Antibody design against a bacterial DNA-binding protein

The target is a DNA-binding protein from a Pseudomonadota bacterium: MVEYLSEKALAKRWGIDFRTLQKWRCQGIGPPFIKIGIAVRYTPQSIKKFEKEHMHSATNNRRFSHKKNSSTTKK

The starting antibody Fv (each chain numbered sequentially, with H: for heavy, L: for light and target residues unprefixed): VH: EVQLVESGPGLVQPSQSLSITCTVSGFSLTSANVHWVRQSPGKGLEWLGVIYPNGNTQYNAAFISRLSITKDNSKSQVFFKMNSLQPNDTAVYYCDRSTPTSGGIPYWGQGTLVTVSA VL: DVLMTQSPLSLPVSLGDQASISCRSSQTSNSPIPLTVLEWYLQKPGQSPKLLIYKTSNRAYGVPDRFSGSGSGTDFTLKISRVEAEDLGVYYCFQIRDSSYTFGGGTKLEIK

In silico complex, binder last:
């Protein structure tokens, strides 16, 4: 009935690193997710909503997207 | 209840370092982000950096060369250090906790005024 | 760099007026998915900032329903349907991206 995606499966769907999804969860800016025990899962509903809001015309020109970030991460 | 309290030196000489301790209570530093923000008359609110539950940090690029944020989870303390202060670094410095955006409940410290003498 | 342009800088109103504050972000990002999340804060004199709106349109606990947030992409708006005296102060937007956290320059809501 409802197929939940893992973070690796969702990252594969979007062609991104799964660690990007992890960072977005820490910042609170990615798609809504649920936890089943320690496992993070994304519902098809939250994925489709996020894609509609952020990706249907979001063909960023990655080849010419050349600006450095305004902040960085330190260990 | 939840509290964040900044403790800093008040007055700093030019070119010296600033150290502020944020002491938290009512929550664990392993479960919430802590942000540092300052406010000055000329620039309003400026975001400086964040430390995440796992200890990773992220900094405003304008400050990364002179700013370090660390924490001690067992002491419930977050440490803010900024080097090479100049008079335009005079501001009220705040630590604040995650918002509902990051799964938290927003709490701000009362802030501590830091004055850099000419 | 990511810039947050907030307008107007000063917004004089009469009590009971509707107020509207705009916040725009630059689109300089090298993220594969350019994602922006926005918060709104009110700071009254002598107080720490208080969260009004998170994730663009969600009211924080205890915030009256006369406050509403909207927007997407680079353009965001805070509306106050009927300004009350307790609403006066400086409003800040706060943008969250994977690469940056940025405050807007502020909007002072004040009596005409």
């Amino acid at each position: 009935m409802v197929e939940y995606l893992s973070e690796k499966a969702l990252a594969k769907r979007w062609g991104i690193d799964f660690r990007t999804l992890q960072k977005w969860r820490c910042q609170g800016i990615g798609p809504p997710f649920i936890k089943i025990g320690i496992a993070v899962r994304y519902t098809p509903q939250s994925i489709k909503k996020f894609e509609k809001e952020h990706m249907h015309s979001a063909t960023n020109n990655r080849r010419f997207s050349h600006k450095k970030n305004s902040s960085t991460t330190k260990k | 209840e939840v509290q964040l309290v900044e403790s800093g030196p008040g007055l700093v000489q030019p070119s010296q370092s600033l150290s502020i301790t944020c002491t938290v209570s009512g929550f664990s530093l392993t479960s919430a982000n802590v942000h540092w923000v300052r406010q000055s008359p000329g620039k309003g609110l400026e975001w400086l950096g964040v430390i995440y539950p796992n200890g990773n940090t992220q900094y405003n690029a304008a400050f990364i060369s002179r700013l370090s944020i660390t924490k001690d989870n067992s002491k419930s303390q977050v440490f803010f250090k900024m080097n090479s202060l100049q008079p335009n670094d005079t501001a009220v410095y705040y630590c604040d906790r995650s918002t509902p955006t990051s799964g938290g409940i927003p709490y701000w410290g009362q802030g501590t005024l830091v004055t850099v003498s000419a | 760099d990511v810039l947050m342009t907030q307008s107007p800088l000063s917004l004089p109103v009469s009590l009971g007026d509707q107020a509207s504050i705009s916040c725009r972000s630059s689109q300089t990002s090298n993220s594969p998915i350019p994602l922006t999340v926005l918060e709104w804060y009110l700071q009254k004199p002598g107080q720490s900032p208080k969260l009004l709106i998170y994730k663009t349109s969600n009211r924080a606990y205890g915030v009256p329903d006369r406050f509403s947030g909207s927007g997407s992409g680079t353009d965001f708006t805070l509306k106050i349907s009927r300004v009350e005296a307790e609403d006066l102060g400086v409003y800040y937007c706060f943008q969250i991206r994977d690469s940056s956290y940025t405050f807007g320059g502020g909007t002072k809501l004040e009596i005409k």

All structures and binding outcomes here are predicted by modelling, not measured.

Q: In round 1, what do H:Gln58→Arg and L:Lys55→Trp do to affinity?

A: They sharply lower predicted affinity, so the start remains the running best. H:Gln58 rests against Thr72, and L:Lys55 grazes Gly28. The variant has no reliable pose, leaving the cause unclear.

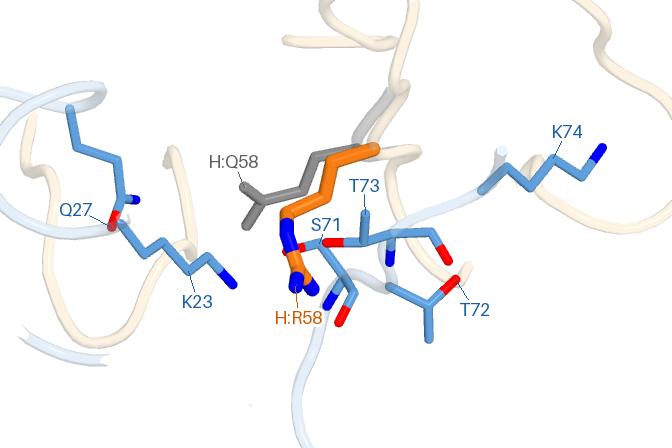
H:Gln58→Arg overlaid on the earlier pose near Lys23 and Thr72, with the old side chain gray, the new orange and target residues blue. Each close-up shows one of several predicted models, with close polar atoms joined by dashes; the text counts only contacts that most of the models share.

Q: In round 2, would H:Pro100→Thr and L:Asp98→Glu disrupt binding?

A: No, they enhance predicted binding, and both are kept. Unlike proline, H:Thr100 hydrogen-bonds to the Gln27 backbone and lies against Gly28 and Ile29. L:Glu98 retains its backbone bond to Lys23, adds one to Gln27 and hydrogen-bonds to Thr20, plausibly through its longer reach. Either change could explain the gain.

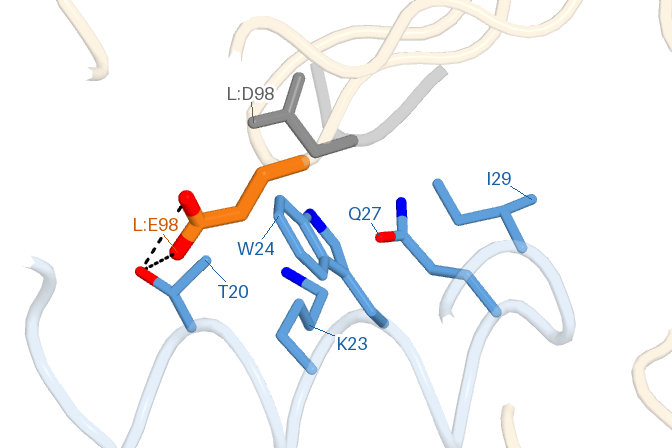
L:Asp98→Glu with Thr20, Lys23 and Gln27.

Q: In round 3, do L:Leu35→Ile and L:Arg97→Asp weaken binding?

A: Yes, predicted binding weakens, and both are dropped. L:Ile35 keeps leucine's contacts with Trp24, Ile29 and Phe50 but loses His54. L:Asp97 preserves the backbone bond to Gln27 despite reversing the charge. Elsewhere, heavy-chain contacts with Lys23 disappear, which may contribute.

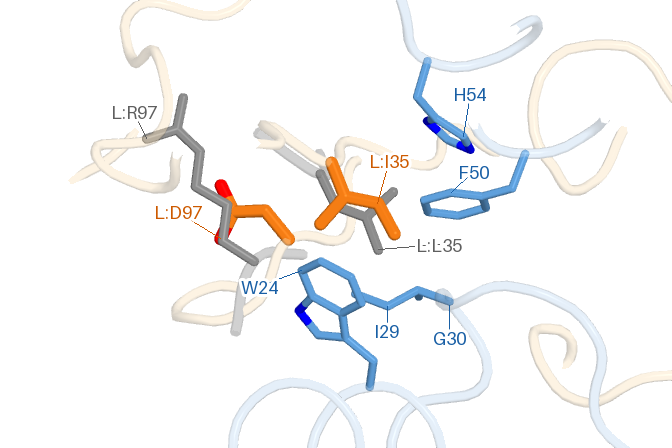
L:Leu35→Ile and L:Arg97→Asp with Trp24, Ile29, Phe50 and His54.

Q: In round 4, what do L:Ile96→Gln and L:Tyr101→Leu do to affinity?

A: They greatly lower predicted affinity, and neither is kept. L:Ile96 sits against Ile29, while L:Tyr101 hydrogen-bonds to Gln27. No dependable pose emerges, but glutamine may suit the nonpolar contact poorly, and leucine's side chain cannot hydrogen-bond.

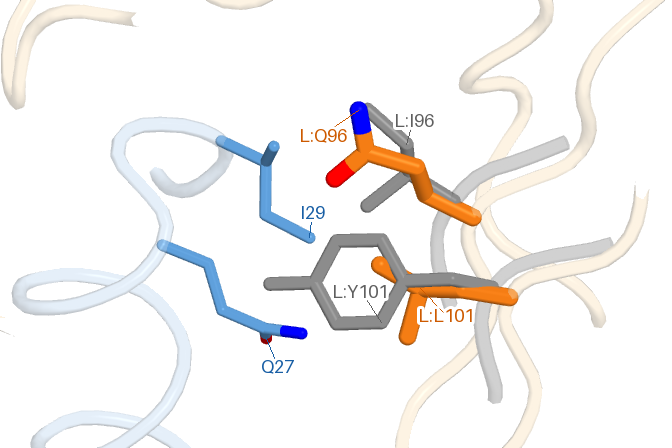
L:Ile96→Gln and L:Tyr101→Leu overlaid on the earlier pose near Gln27 and Ile29.

Q: In round 5, would H:Gln58→Glu, L:Val37→Phe, L:Ile96→Phe and L:Glu98→His disrupt binding?

A: Yes, predicted binding is severely disrupted, and the running best stands. The variant cannot be placed confidently. L:Val37 and L:Ile96 both touch Ile29, so two rings might crowd it. The hydrogen bonds from H:Gln58 to Lys23 and L:Glu98 to Thr20 are also at risk.

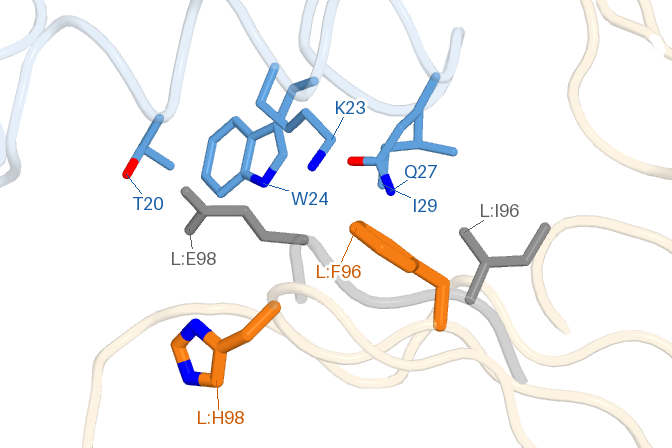
L:Glu98→His and L:Ile96→Phe overlaid on the earlier pose near Thr20, Lys23 and Ile29.

Q: In round 6, do H:Asn56→Trp, L:Pro34→Asp, L:Leu35→Ala and L:Glu98→Thr weaken binding?

A: No, they strengthen predicted binding, and all carry forward. L:Thr98 trades the Thr20 hydrogen bond for one to Trp24. L:Ala35 keeps leucine's nonpolar partners but releases His54, which now bonds to the L:Asp34 backbone. Nearby, L:Pro32 pairs backbones with His56, and L:Ile33 gains Glu51 and His54, suggesting a better-seated loop. Neither residue at H:56 makes lasting contact.

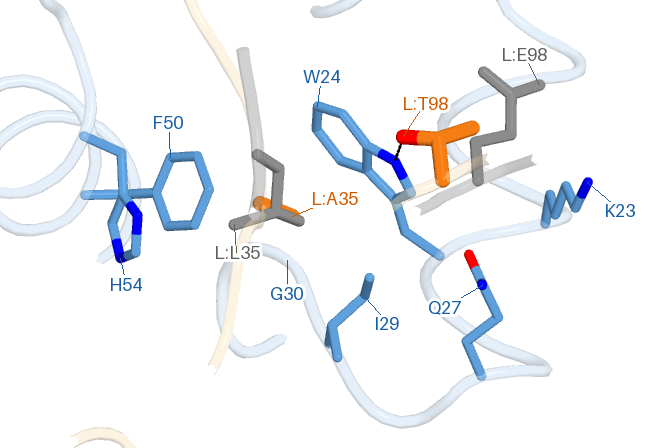
L:Glu98→Thr and L:Leu35→Ala with Trp24, Ile29, Phe50 and His54.

Q: In round 7, what do H:Asn54→Ile, L:Ser31→Arg, L:Ile96→Leu and L:Arg97→Lys do to affinity?

A: They lower predicted affinity steeply and are discarded. H:Asn54 and L:Ser31 only brush Cys26 and Ile16, respectively; L:Ile96 meets Ile29, and the L:Arg97 backbone bonds to Gln27. Without a trustworthy new pose, contacts cannot explain the loss.

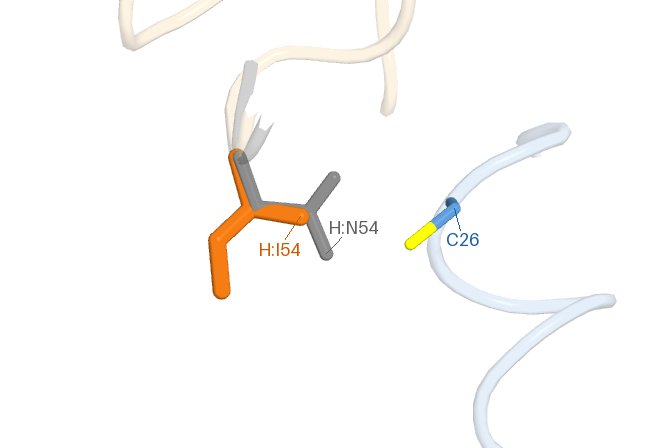
H:Asn54→Ile overlaid on the earlier pose near Cys26.

Q: In round 8, would H:Tyr52→Thr and L:Ala35→Phe disrupt binding?

A: Yes, predicted binding suffers, and neither stays. H:Tyr52 lies against Cys26 and Gln27, whereas threonine only grazes Cys26. L:Phe35 adds Gly30 and His54 contacts, but the binder shifts, undoing the gains at L:Pro32 and L:Ile33. The ring may displace its own loop.

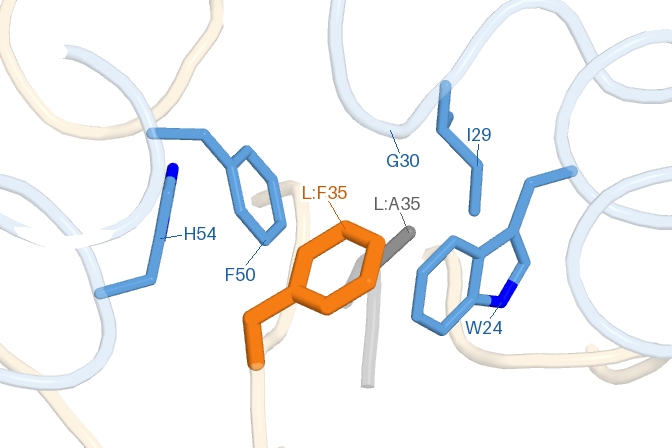
L:Ala35→Phe near Trp24, Phe50 and His54, with the old binder overlaid on the new pose.

Q: In round 9, do H:Thr100→Pro, H:Ile105→Leu and L:Arg97→Ser weaken binding?

A: No, they strengthen predicted binding and join the running best. H:Pro100 gives up threonine's bond to Gln27, L:Ser97 keeps arginine's backbone bond to that residue, and H:105 still has no stable contact. L:Ala35 loses Phe50, and L:Val37 loses Ile29. These contacts do not explain the improvement.

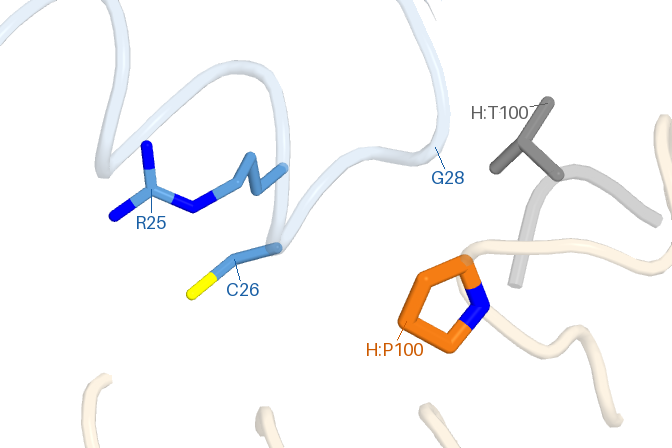
H:Thr100→Pro near Arg25, Cys26 and Gly28, with the old binder overlaid on the new pose.

Q: In round 10, what do H:Gly103→Ala, H:Pro106→Asp and L:Ser31→Gly do to affinity?

A: Nothing meaningful; predicted affinity holds steady, and none is kept. H:Ala103 gains contact with Gly28, L:Gly31 loses faint contacts with Ile16 and His56, and H:106 remains unengaged. These differences appear peripheral.

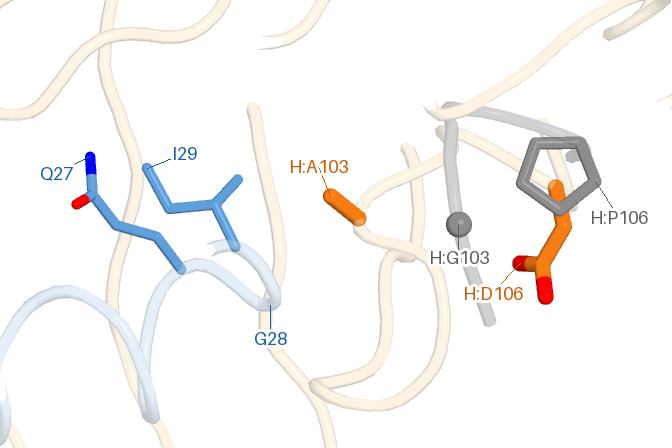
H:Gly103→Ala and H:Pro106→Asp with Gln27, Gly28 and Ile29.

Q: In round 11, would H:Gly103→Ala, L:Asp34→Pro, L:Ser97→Arg and L:Thr98→Glu disrupt binding?

A: Yes, predicted binding declines, and all are dropped. L:Pro34 retains a bond to His54 but loses the backbone pairing, plausibly because proline lacks an amide hydrogen. L:Glu98 loses threonine's bond to Trp24, and in the shifted pose L:Ile33 leaves Glu51 and His54. Contacts at H:103 and L:97 are unchanged.

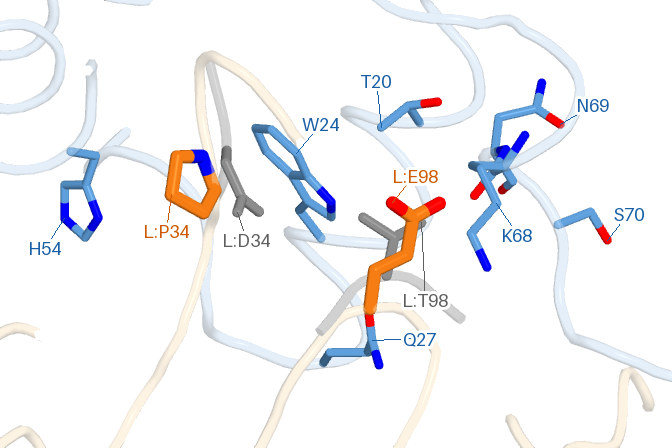
L:Thr98→Glu and L:Asp34→Pro with Trp24, Gln27 and His54.

Q: In round 12, do H:Pro100→Thr, L:Asn30→Ser and L:Ala60→Tyr weaken binding?

A: No, predicted binding looks unaffected, and the running best stands. H:Thr100 settles against Cys26, L:30 makes only glancing contact before and after, and L:60 makes no lasting one. As the binder moves, L:Ala35 regains Phe50 while L:Asp34 loses its backbone pairing with His54, perhaps an even trade.

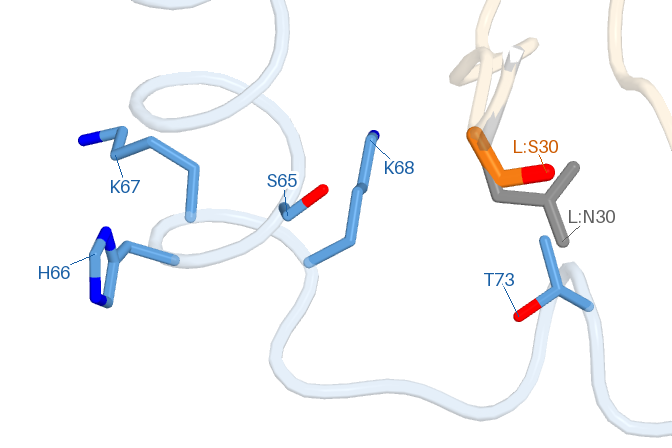
L:Asn30→Ser with Lys67, Lys68 and Thr73.

Q: In round 13, what do H:Tyr52→Phe, H:Tyr59→Ile, L:Ser31→Glu and L:Asp34→Gln do to affinity?

A: They lower predicted affinity and are set aside. H:Phe52 preserves the Cys26 and Gln27 contacts, H:59 stays unengaged, and L:Glu31 still skims Ile16. The likeliest cost is at L:Gln34, which lacks aspartate's backbone bonds to His54 in the altered pose.

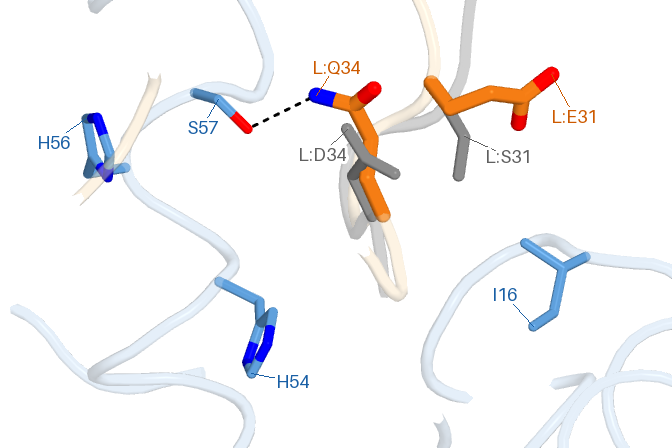
L:Asp34→Gln and L:Ser31→Glu with Ile16, His54 and His56.

Q: In round 14, would H:Tyr59→Gln, L:Ile33→Gln and L:Ser97→Asp disrupt binding?

A: Yes, predicted binding deteriorates badly, and none survives. H:Tyr59 has no stable contact, and L:Ser97 bonds through its backbone, but L:Ile33 nestles among Trp14, Phe50, Glu51, His54 and Met55. Polar glutamine may suit that largely hydrophobic patch poorly, though no reliable pose confirms this.

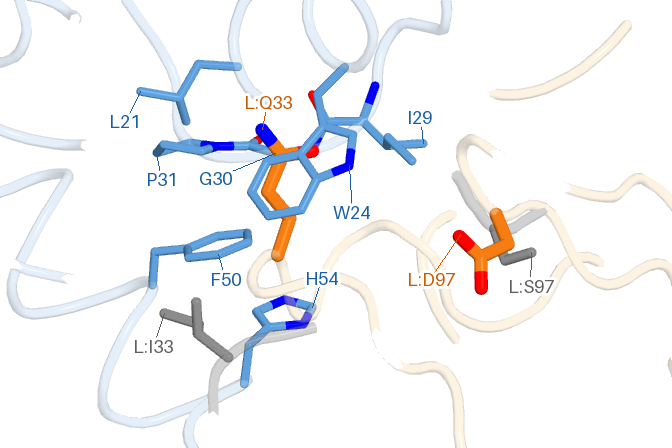
L:Ile33→Gln and L:Ser97→Asp overlaid on the earlier pose near Trp24, Phe50 and His54.

Q: In round 15, do H:Tyr52→Lys, H:Gly55→His, L:Ala35→Pro and L:Ile96→Ala weaken binding?

A: Yes, predicted binding weakens greatly, and all are discarded. H:Gly55 only brushes Lys75, but the other changes remove the ring against Cys26 and Gln27, constrain the loop beside Trp24 and shorten a side chain touching Ile29. Any could matter, and the new pose is uncertain.

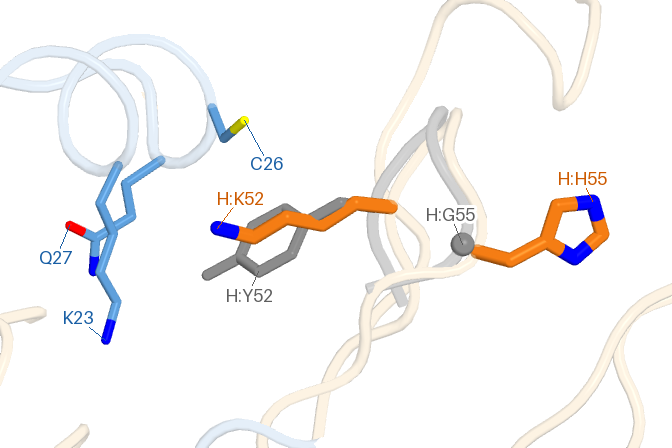
H:Tyr52→Lys and H:Gly55→His overlaid on the earlier pose near Lys23, Cys26 and Gln27.

Q: In round 16, what do L:Ile33→Leu, L:Ala35→Ile and L:Ile96→Phe do to affinity?

A: They lower predicted affinity and are not kept. L:Leu33 retains Met55 but trades its other partners for Ile16 and Trp24. L:Ile35 adds Phe50, while L:Phe96 only grazes Gln27 and Ile29. The binder shifts, engaging H:Trp56 but breaking the bonds between L:Asp34 and His54. Shape seems to matter beyond hydrophobicity.

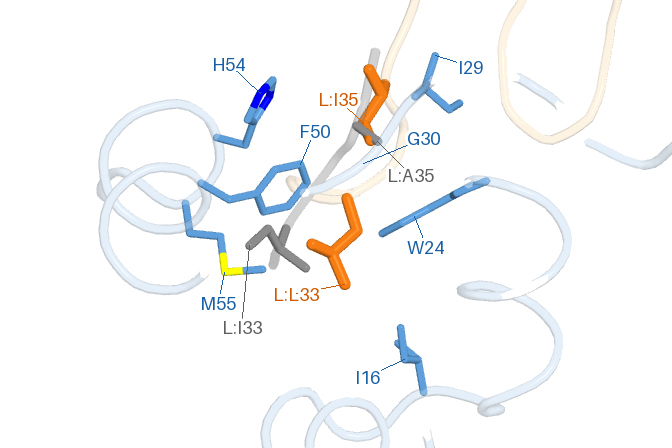
L:Ile33→Leu and L:Ala35→Ile with Ile16, Trp24, Phe50 and Met55.

The overall best comes from round 9: VH: EVQLVESGPGLVQPSQSLSITCTVSGFSLTSANVHWVRQSPGKGLEWLGVIYPNGWTQYNAAFISRLSITKDNSKSQVFFKMNSLQPNDTAVYYCDRSTPTSGGLPYWGQGTLVTVSA VL: DVLMTQSPLSLPVSLGDQASISCRSSQTSNSPIDATVLEWYLQKPGQSPKLLIYKTSNRAYGVPDRFSGSGSGTDFTLKISRVEAEDLGVYYCFQISTSSYTFGGGTKLEIK

It differs from the start by H:Asn56→Trp, H:Ile105→Leu, L:Pro34→Asp, L:Leu35→Ala, L:Arg97→Ser and L:Asp98→Thr. Its predicted binding is far better, with moderate confidence in the interface.

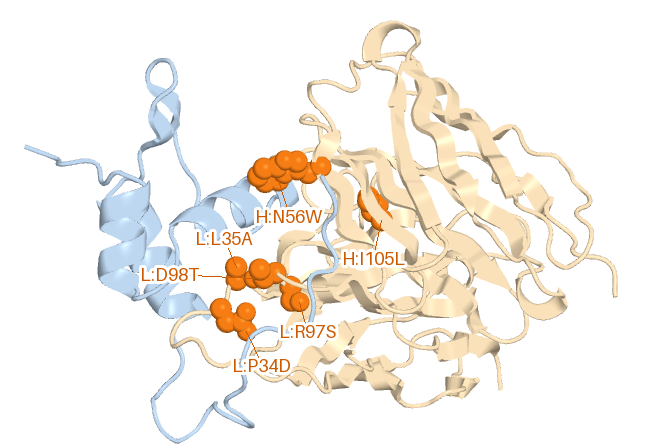
The whole final complex, with the target pale blue, the binder pale orange and side chains differing from the start as orange spheres.

Because changes always come in groups, each position's preference is an inference. In the first light-chain loop, the predictions favor isoleucine at L:33 against Trp14, Phe50 and Met55, and small alanine at L:35 against Trp24 and Ile29. Between them, they favor aspartate at L:34, pairing backbones with His54 as L:Pro32 does with His56.

Around Lys23 to Ile29, they favor isoleucine at L:96, small polar serine and threonine at L:97 and L:98, and tyrosine at H:52, with H:Asn33 bonding to the Cys26 backbone. They argue against replacing L:Ile33, L:Ile96 or H:Tyr52, even conservatively, against enlarging L:Ala35, and against gaining contacts at the expense of the light-chain loop's fit along His54 to His56.